Side-chain changes in a minibinder against a clostridial DUF4364 protein

Target, a DUF4364 domain-containing protein from Clostridia: MQRHGFIKEQPDIKHLILFCLSLLPFAVKESDLLEVVFIDDGFGYFEYSAAFQDLVKARHIAVVDAGPEKEYLITPRGKELLDMLERDLRQSVRDRAEAAAIGLVRKIRRNSTITTTHVENPDQTYTVTLRISEPDGQTVAAVDMTVFTQRQCSLLEDKFRRNAELIYKKMIEFLLSEPEDGGDSTNANA

Starting binder, 84 residues: MGKIGKIEGYLYIQVYDSYGIRHIFLFEGENPTLEDLEEFAEHPKEYLSEEDFDTLEDAFENVLKKEDKNSEVYKIVKKILENR

The predicted pose of the binder on its target:
């Protein structure tokens, strides 16, 4: 199977990595960076890893300890290198990287507005809190639910985080809907 | 919380946007002094491009809304925005 990408050589891979980082407004985990960088089929992980490590060693990329996982951002030295690169990336590659970066930023911002927590109660049940907030922290919706096992906590938290907007939309649709499922015969039914 | 610090040969400003996401702006400087911070804040255009301001706008505004007015990060960000 042959590769069909435009980015194949180490200097071009380094250019793409720096370009992608330059599009991101905050430091990111490497796993997040990979989602944006692998928009071209011309190179694989080993070629990427070599280029990335070179950029970190040369201090074009800085490493920040942000908790359980390292985060990365482009440095002023990296931005200078990006500005001095002779050859622009192909427009199609730039467009795809930009779209991927926009998608990633939206994903990270969305995840930051969704809070799931639980606490164990004195009676050994759990209270799970599922919350959607606006960027300024104002609650849009919140639900507290009592469940009986930690496994139930994890399931609710996982499902809510994955489906928060749909859950909220369906809940609002149901709460605002007219009763149409057959319990009231005061009006003509279809 | 926002802060000013050093990382591997760079002075940095760390701020949080309205989503609570951390933004770090790096600029060269190994031993930041109060004079370096004042110079930065008095002449932010020499250090921050329009694109940097666009990227950091939400985070800078969030500092003014939520950070302690006596904190160093608040004072620096306020000065940066005033000299924008």
């Amino acid at each position: 199977m042959q590769r069909h990408g435009f980015i194949k050589e180490q200097p071009d891979i380094k250019h793409l990595i720096l370009f992608c980082l330059s599009l991101l407004p905050f430091a990111v985990k490497e796993s997040d960076l990979l989602e944006v960088v692998f928009i071209d089929d011309g190179f694989g992980y080993f070629e990427y890893s070599a280029a990335f490590q070179d950029l970190v060693k040369a201090r074009h990329i800085a490493v920040v300890d942000a908790g359980p996982e390292k985060e990365y951002l482009i440095t002023p030295r990296g931005k200078e290198l990006l500005d001095m690169l002779e050859r622009d990336l192909r427009q199609s590659v730039r467009d795809r990287a930009e779209a991927a970066a926009i998608g990633l930023v939206r994903k990270i911002r969305r995840n930051s507005t969704i809070t799931t927590t639980h606490v164990e109660n004195p009676d050994q049940t759990y209270t799970v809190t599922l919350r959607i907030s606006e960027p300024d922290g104002q609650t849009v919706a919140a639900v507290d639910m009592t469940v009986f096992t930690q496994r139930q906590c994890s399931l609710l938290e996982d499902k809510f985080r994955r489906n928060a907007e749909l859950i909220y939309k369906k809940m609002i649709e149901f709460l605002l809907s007219e009763p149409e499922d057959g319990g009231d015969s005061t009006n003509a039914n279809a | 919380m926002g802060k000013i610090g050093k990382i591997e040969g760079y002075l940095y400003i760390q701020v949080y946007d309205s989503y609570g996401i951390r933004h770090i702006f790096l600029f060269e400087g190994e031993n930041p002094t109060l004079e370096d911070l004042e110079e930065f804040a008095e002449h932010p255009k020499e250090y921050l491009s329009e694109e940097d301001f666009d990227t950091l706008e939400d985070a800078f505004e969030n500092v003014l809304k939520k950070e302690d007015k006596n904190s160093e990060v608040y004072k620096i960000v306020k000065k940066i925005l005033e000299n924008r």

In the starting complex, binder strands and loops lie across target P25, F26, V64, L73, T75 and P76, and reach a helix bearing target I108, R109, S112 and T113. All structures and changes in binding are computed, not measured. Each variant is compared with the parent sequence, the best design up to that point.

Carrying I24Y and F25V, the binder is predicted to interact far more strongly with the target. In the third strand, I24 touches target V64 and L73, whereas Y24 touches A27 and V64. Binder position 25 makes no lasting contact either way. Binder K66 gains a hydrogen bond to the target D136 backbone, and binder E28 no longer lies near the like charge of target E80. Neither change can be credited alone, and both are kept.

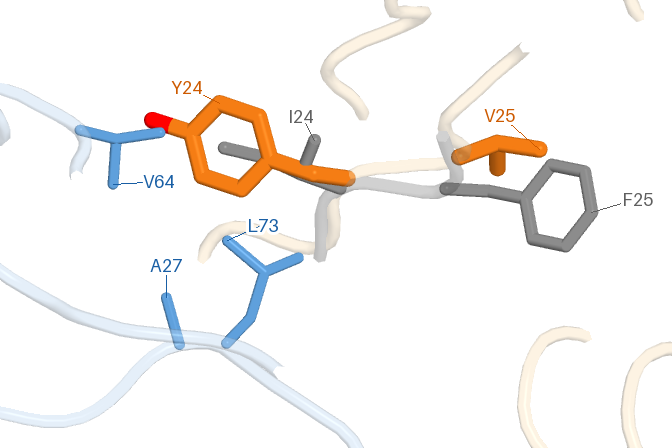
I24Y and F25V near target A27, V64 and L73, with old side chains gray, new ones orange and target residues blue. Throughout, dashed lines are the polar contacts of just the one model drawn; the text goes by what most predictions agree on, which may be fewer bonds.

With H23N, the binder is expected to bind much less tightly. H23, in the same strand, hydrogen-bonds to the target P25 backbone and rests against P25 and F26. The variant cannot be placed reliably, possibly because asparagine cannot reproduce the ring's fit. H23 stays.

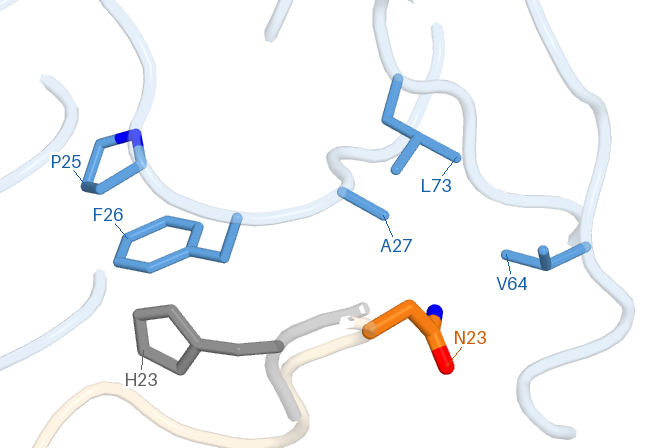
H23N overlaid on the parent complex near target P25 and F26.

The E8Q and Y10F variant should bind more tightly than the parent sequence. Binder loop residue 8 trades a salt bridge with target R59 for hydrogen bonds to the R59 and V63 backbones and contact with A62. In the second strand, F10 loses tyrosine's hydrogen bond to target T75 but touches R59 and R77 as well as T75 and P76. Binder E28 also reaches target R77. The broader contact may explain the gain, and both changes are kept.

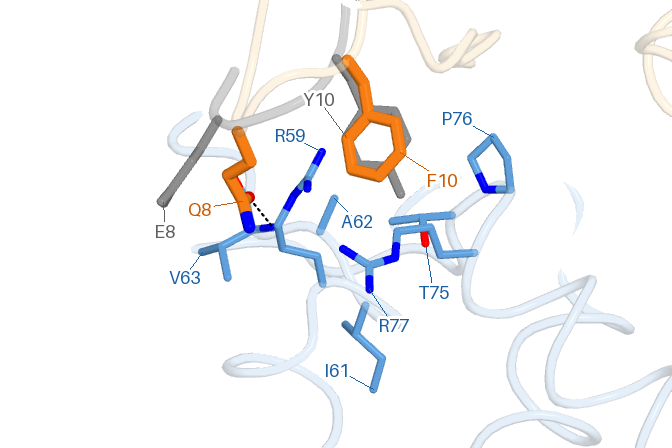
E8Q and Y10F near target R59, A62, V63, T75, P76 and R77.

For T55S, predicted binding stays about where it was. T55, in the binder's second helix, rests on target P25, which serine only grazes. The lost methyl group seems to contribute little, and the parent sequence stands.

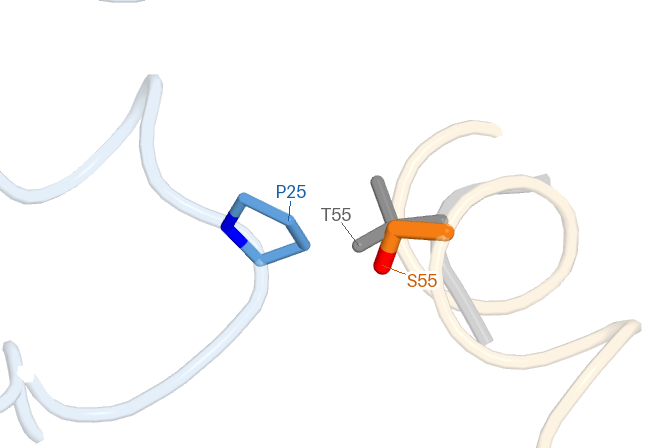
T55S beside target P25.

With I21A and E28D, computed affinity falls sharply. Binder I21, in the third strand, sits among target F26, I108, R109 and S112, while alanine reaches only F26. Binder D28 gains contact with target P76 and a salt bridge with R77, and binder D17 pairs with target R109. Lost hydrophobic contact probably outweighs these gains, though the changes are not separated. Both are dropped.

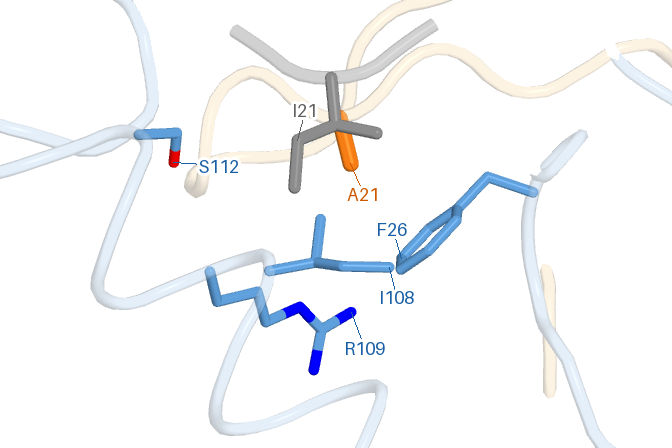
I21A among target F26, I108, R109 and S112.

Carrying R22Y and Y24N, the binder forms a far weaker predicted interaction. In the parent sequence, R22 hydrogen-bonds to the target A66 backbone and pairs with E71, while binder Y24 covers target V64 and L73. Polar asparagine may suit that nonpolar patch poorly, but no dependable structure emerges and either change could be responsible. Neither is kept.

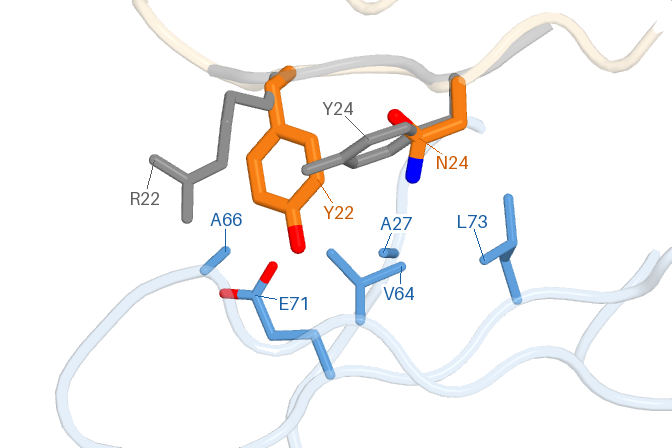
R22Y and Y24N overlaid on the parent complex near target V64, A66, E71 and L73.

With S18V and I21M, the binder is expected to bind much less tightly, and its placement is uncertain. Binder loop residue S18 normally shares a backbone hydrogen bond with target D136. Valine might distort that loop, or flexible methionine might fit less well than branched isoleucine between target F26 and I108. Both are discarded.

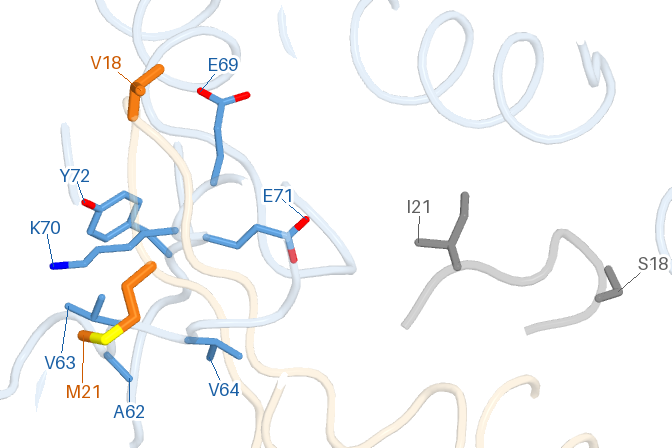
S18V and I21M overlaid on the parent complex, with target A62, V63, V64 and E71 among the residues drawn.

The F10H and Y19P variant should bind far less tightly and has no reliable modelled complex. Binder F10 ordinarily lies against target R59, T75, P76 and R77. Binder loop residue Y19 touches target R109, T113 and P135 and makes a backbone hydrogen bond to S112. Proline removes the aromatic ring and constrains the loop, a plausible cause, although histidine may contribute. The parent sequence stands.

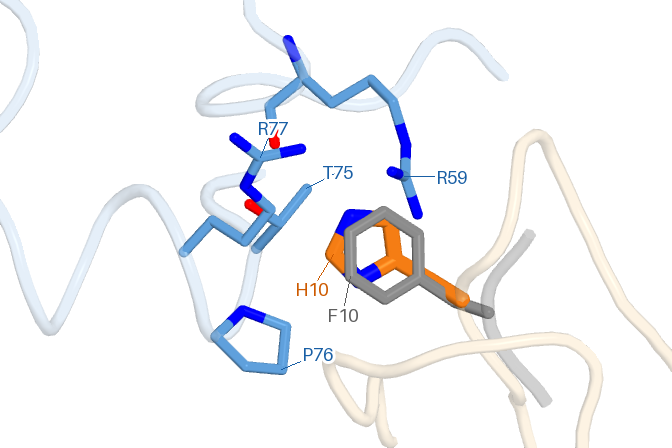
F10H overlaid on the parent complex near target R59, T75, P76 and R77.

For Y19W, predicted binding gets worse. Tryptophan keeps tyrosine's contacts with target R109, T113 and P135 and the hydrogen bond to S112, so these do not explain the loss. The larger ring may fit less comfortably, and Y19 stays.

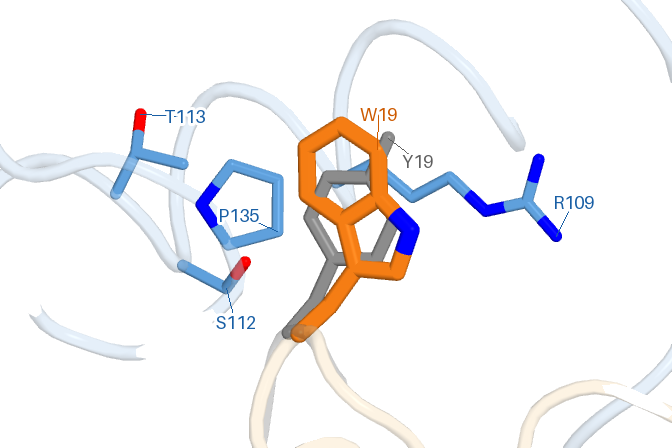
Y19W beside target R109, S112, T113 and P135.

With I21D alone, computed affinity drops steeply, and the binder has no well-defined position. Aspartate would put a charge against nonpolar target F26 and I108. As with the alanine and methionine variants, the result suggests a need for isoleucine's shape and hydrophobicity, and I21 is retained.

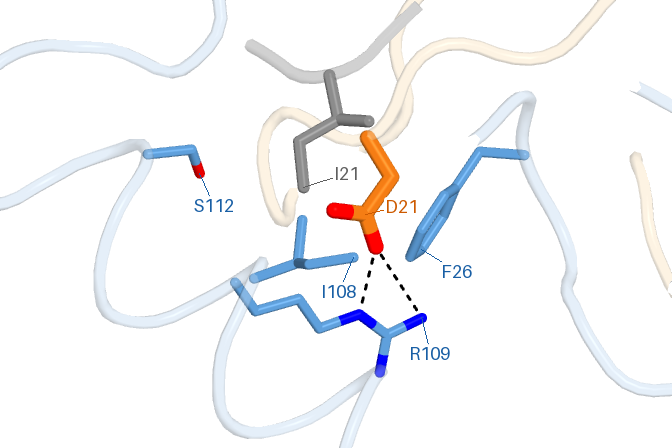
I21D near target F26, I108, R109 and S112.

Carrying R22P, the binder forms a stronger predicted interaction. Proline gives up arginine's bonds to target A66 and E71 and only brushes F26. Binder I7 also loses target V64, and binder Y24 loses target L73. The contacts do not account for the gain, though proline may hold the backbone in a favorable shape. R22P joins the parent sequence.

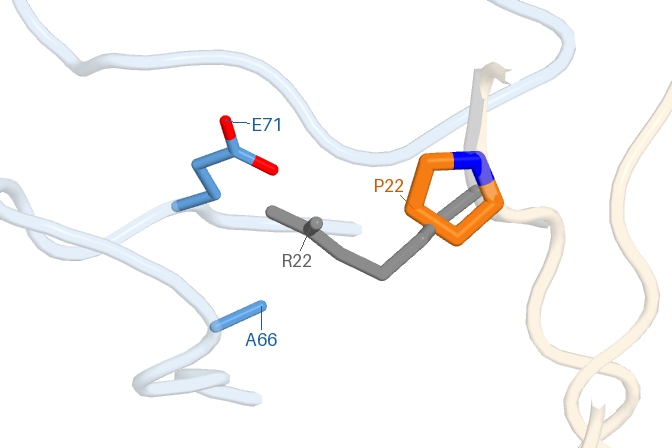
R22P near target A66 and E71.

With Y24M and K66Y, the binder is expected to bind much less tightly. M24 still touches target V64, binder I7 regains V64, and binder helix position 66 only skims target D136 before and after. Losing the ring at 24 or the charge at 66 could matter, but the contacts leave the cause open. Neither change is kept.

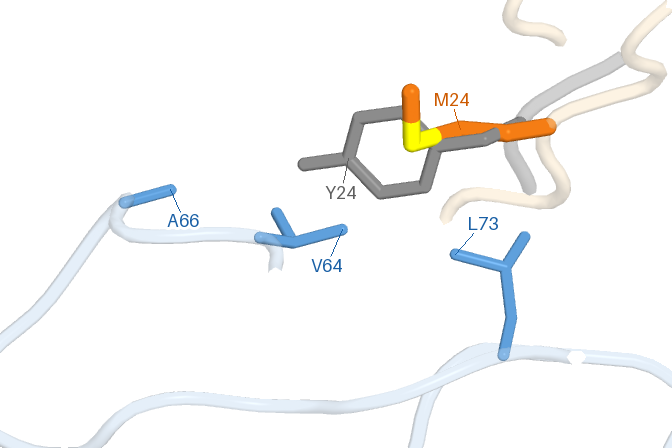
Y24M near target V64, A66 and L73.

The Y19L and H23W variant should bind far less tightly, and its arrangement on the target is unresolved. Leucine removes the ring that meets target R109, T113 and P135, while bulky tryptophan replaces the histidine bonded to the target P25 backbone. Either could be damaging, and both are dropped.

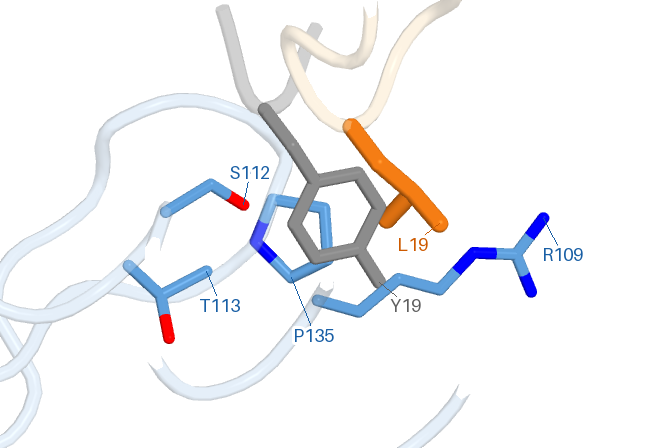
Y19L near target R109, S112, T113 and P135.

For F10L and T55W, predicted binding gets worse. L10 keeps target T75 but loses R59, P76 and R77, while W55 still rests on target P25. Binder E28 loses target R77, and binder Y24 regains target L73. Reduced contact with nothing substantial to offset it may be responsible, but so may tryptophan's bulk. The parent sequence stands.

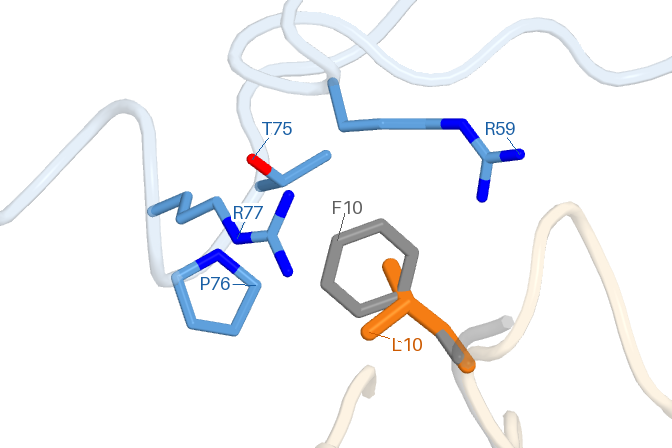
F10L near target R59, T75, P76 and R77.

With G9D and F10G, computed affinity is roughly maintained. G10 makes no lasting contact, binder Q8 loses its hydrogen bonds, and binder E28 leaves target R77. However, loop residue D9 forms a salt bridge with target R59, which glycine only grazed. Binder Q8, Y12 and Y24 also pick up target R59, V64 and A27, respectively. These gains may compensate for the missing ring, but the changes are not adopted.

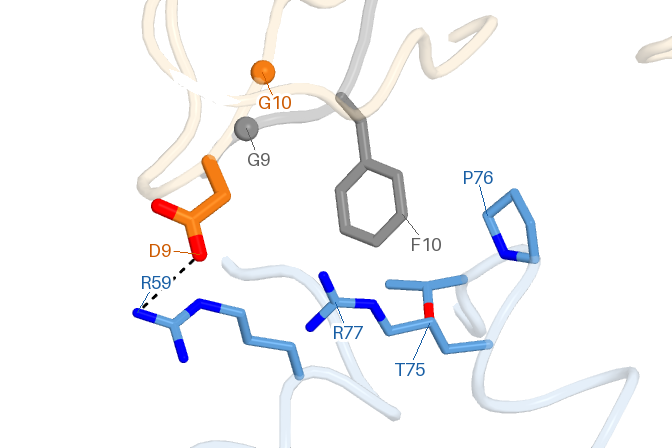
G9D and F10G near target R59, T75, P76 and R77.

The best design carries E8Q, Y10F, R22P, I24Y and F25V. It has a confidently modelled interface and is predicted to bind far more tightly than the starting binder.

Final sequence: MGKIGKIQGFLYIQVYDSYGIPHYVLFEGENPTLEDLEEFAEHPKEYLSEEDFDTLEDAFENVLKKEDKNSEVYKIVKKILENR

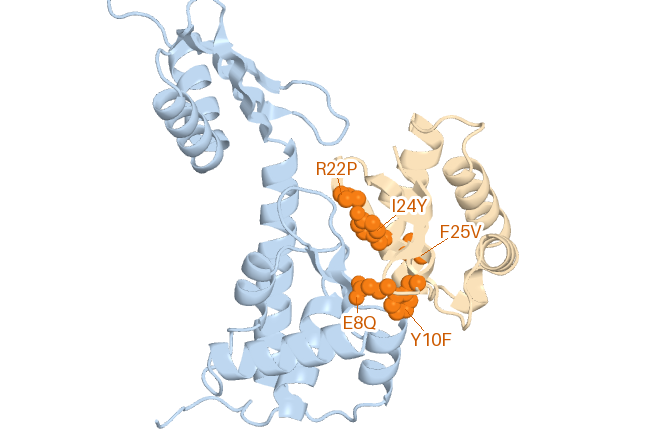
The final complex, with the target pale blue, the binder pale orange and side chains that differ from the start as orange spheres.

The predictions favor a binder with branched, hydrophobic I21 against target F26 and I108, H23 bonding to the target P25 backbone, and Y19 against target R109, T113 and P135. They favor proline over arginine at binder position 22, despite the lost salt bridge. Tyrosine at binder position 24, over target V64, is also preferred, though the evidence comes only from paired changes. Around target R59 and P76, binder Q8 with F10 serves well, but D9 with G10 does about equally, and binder position 55 accepts threonine or serine. The changes to avoid on their own are aspartate at binder position 21, asparagine at 23 and tryptophan at 19, and every paired variant that replaces I21, H23, Y19 or Y24 is also predicted to bind much more weakly.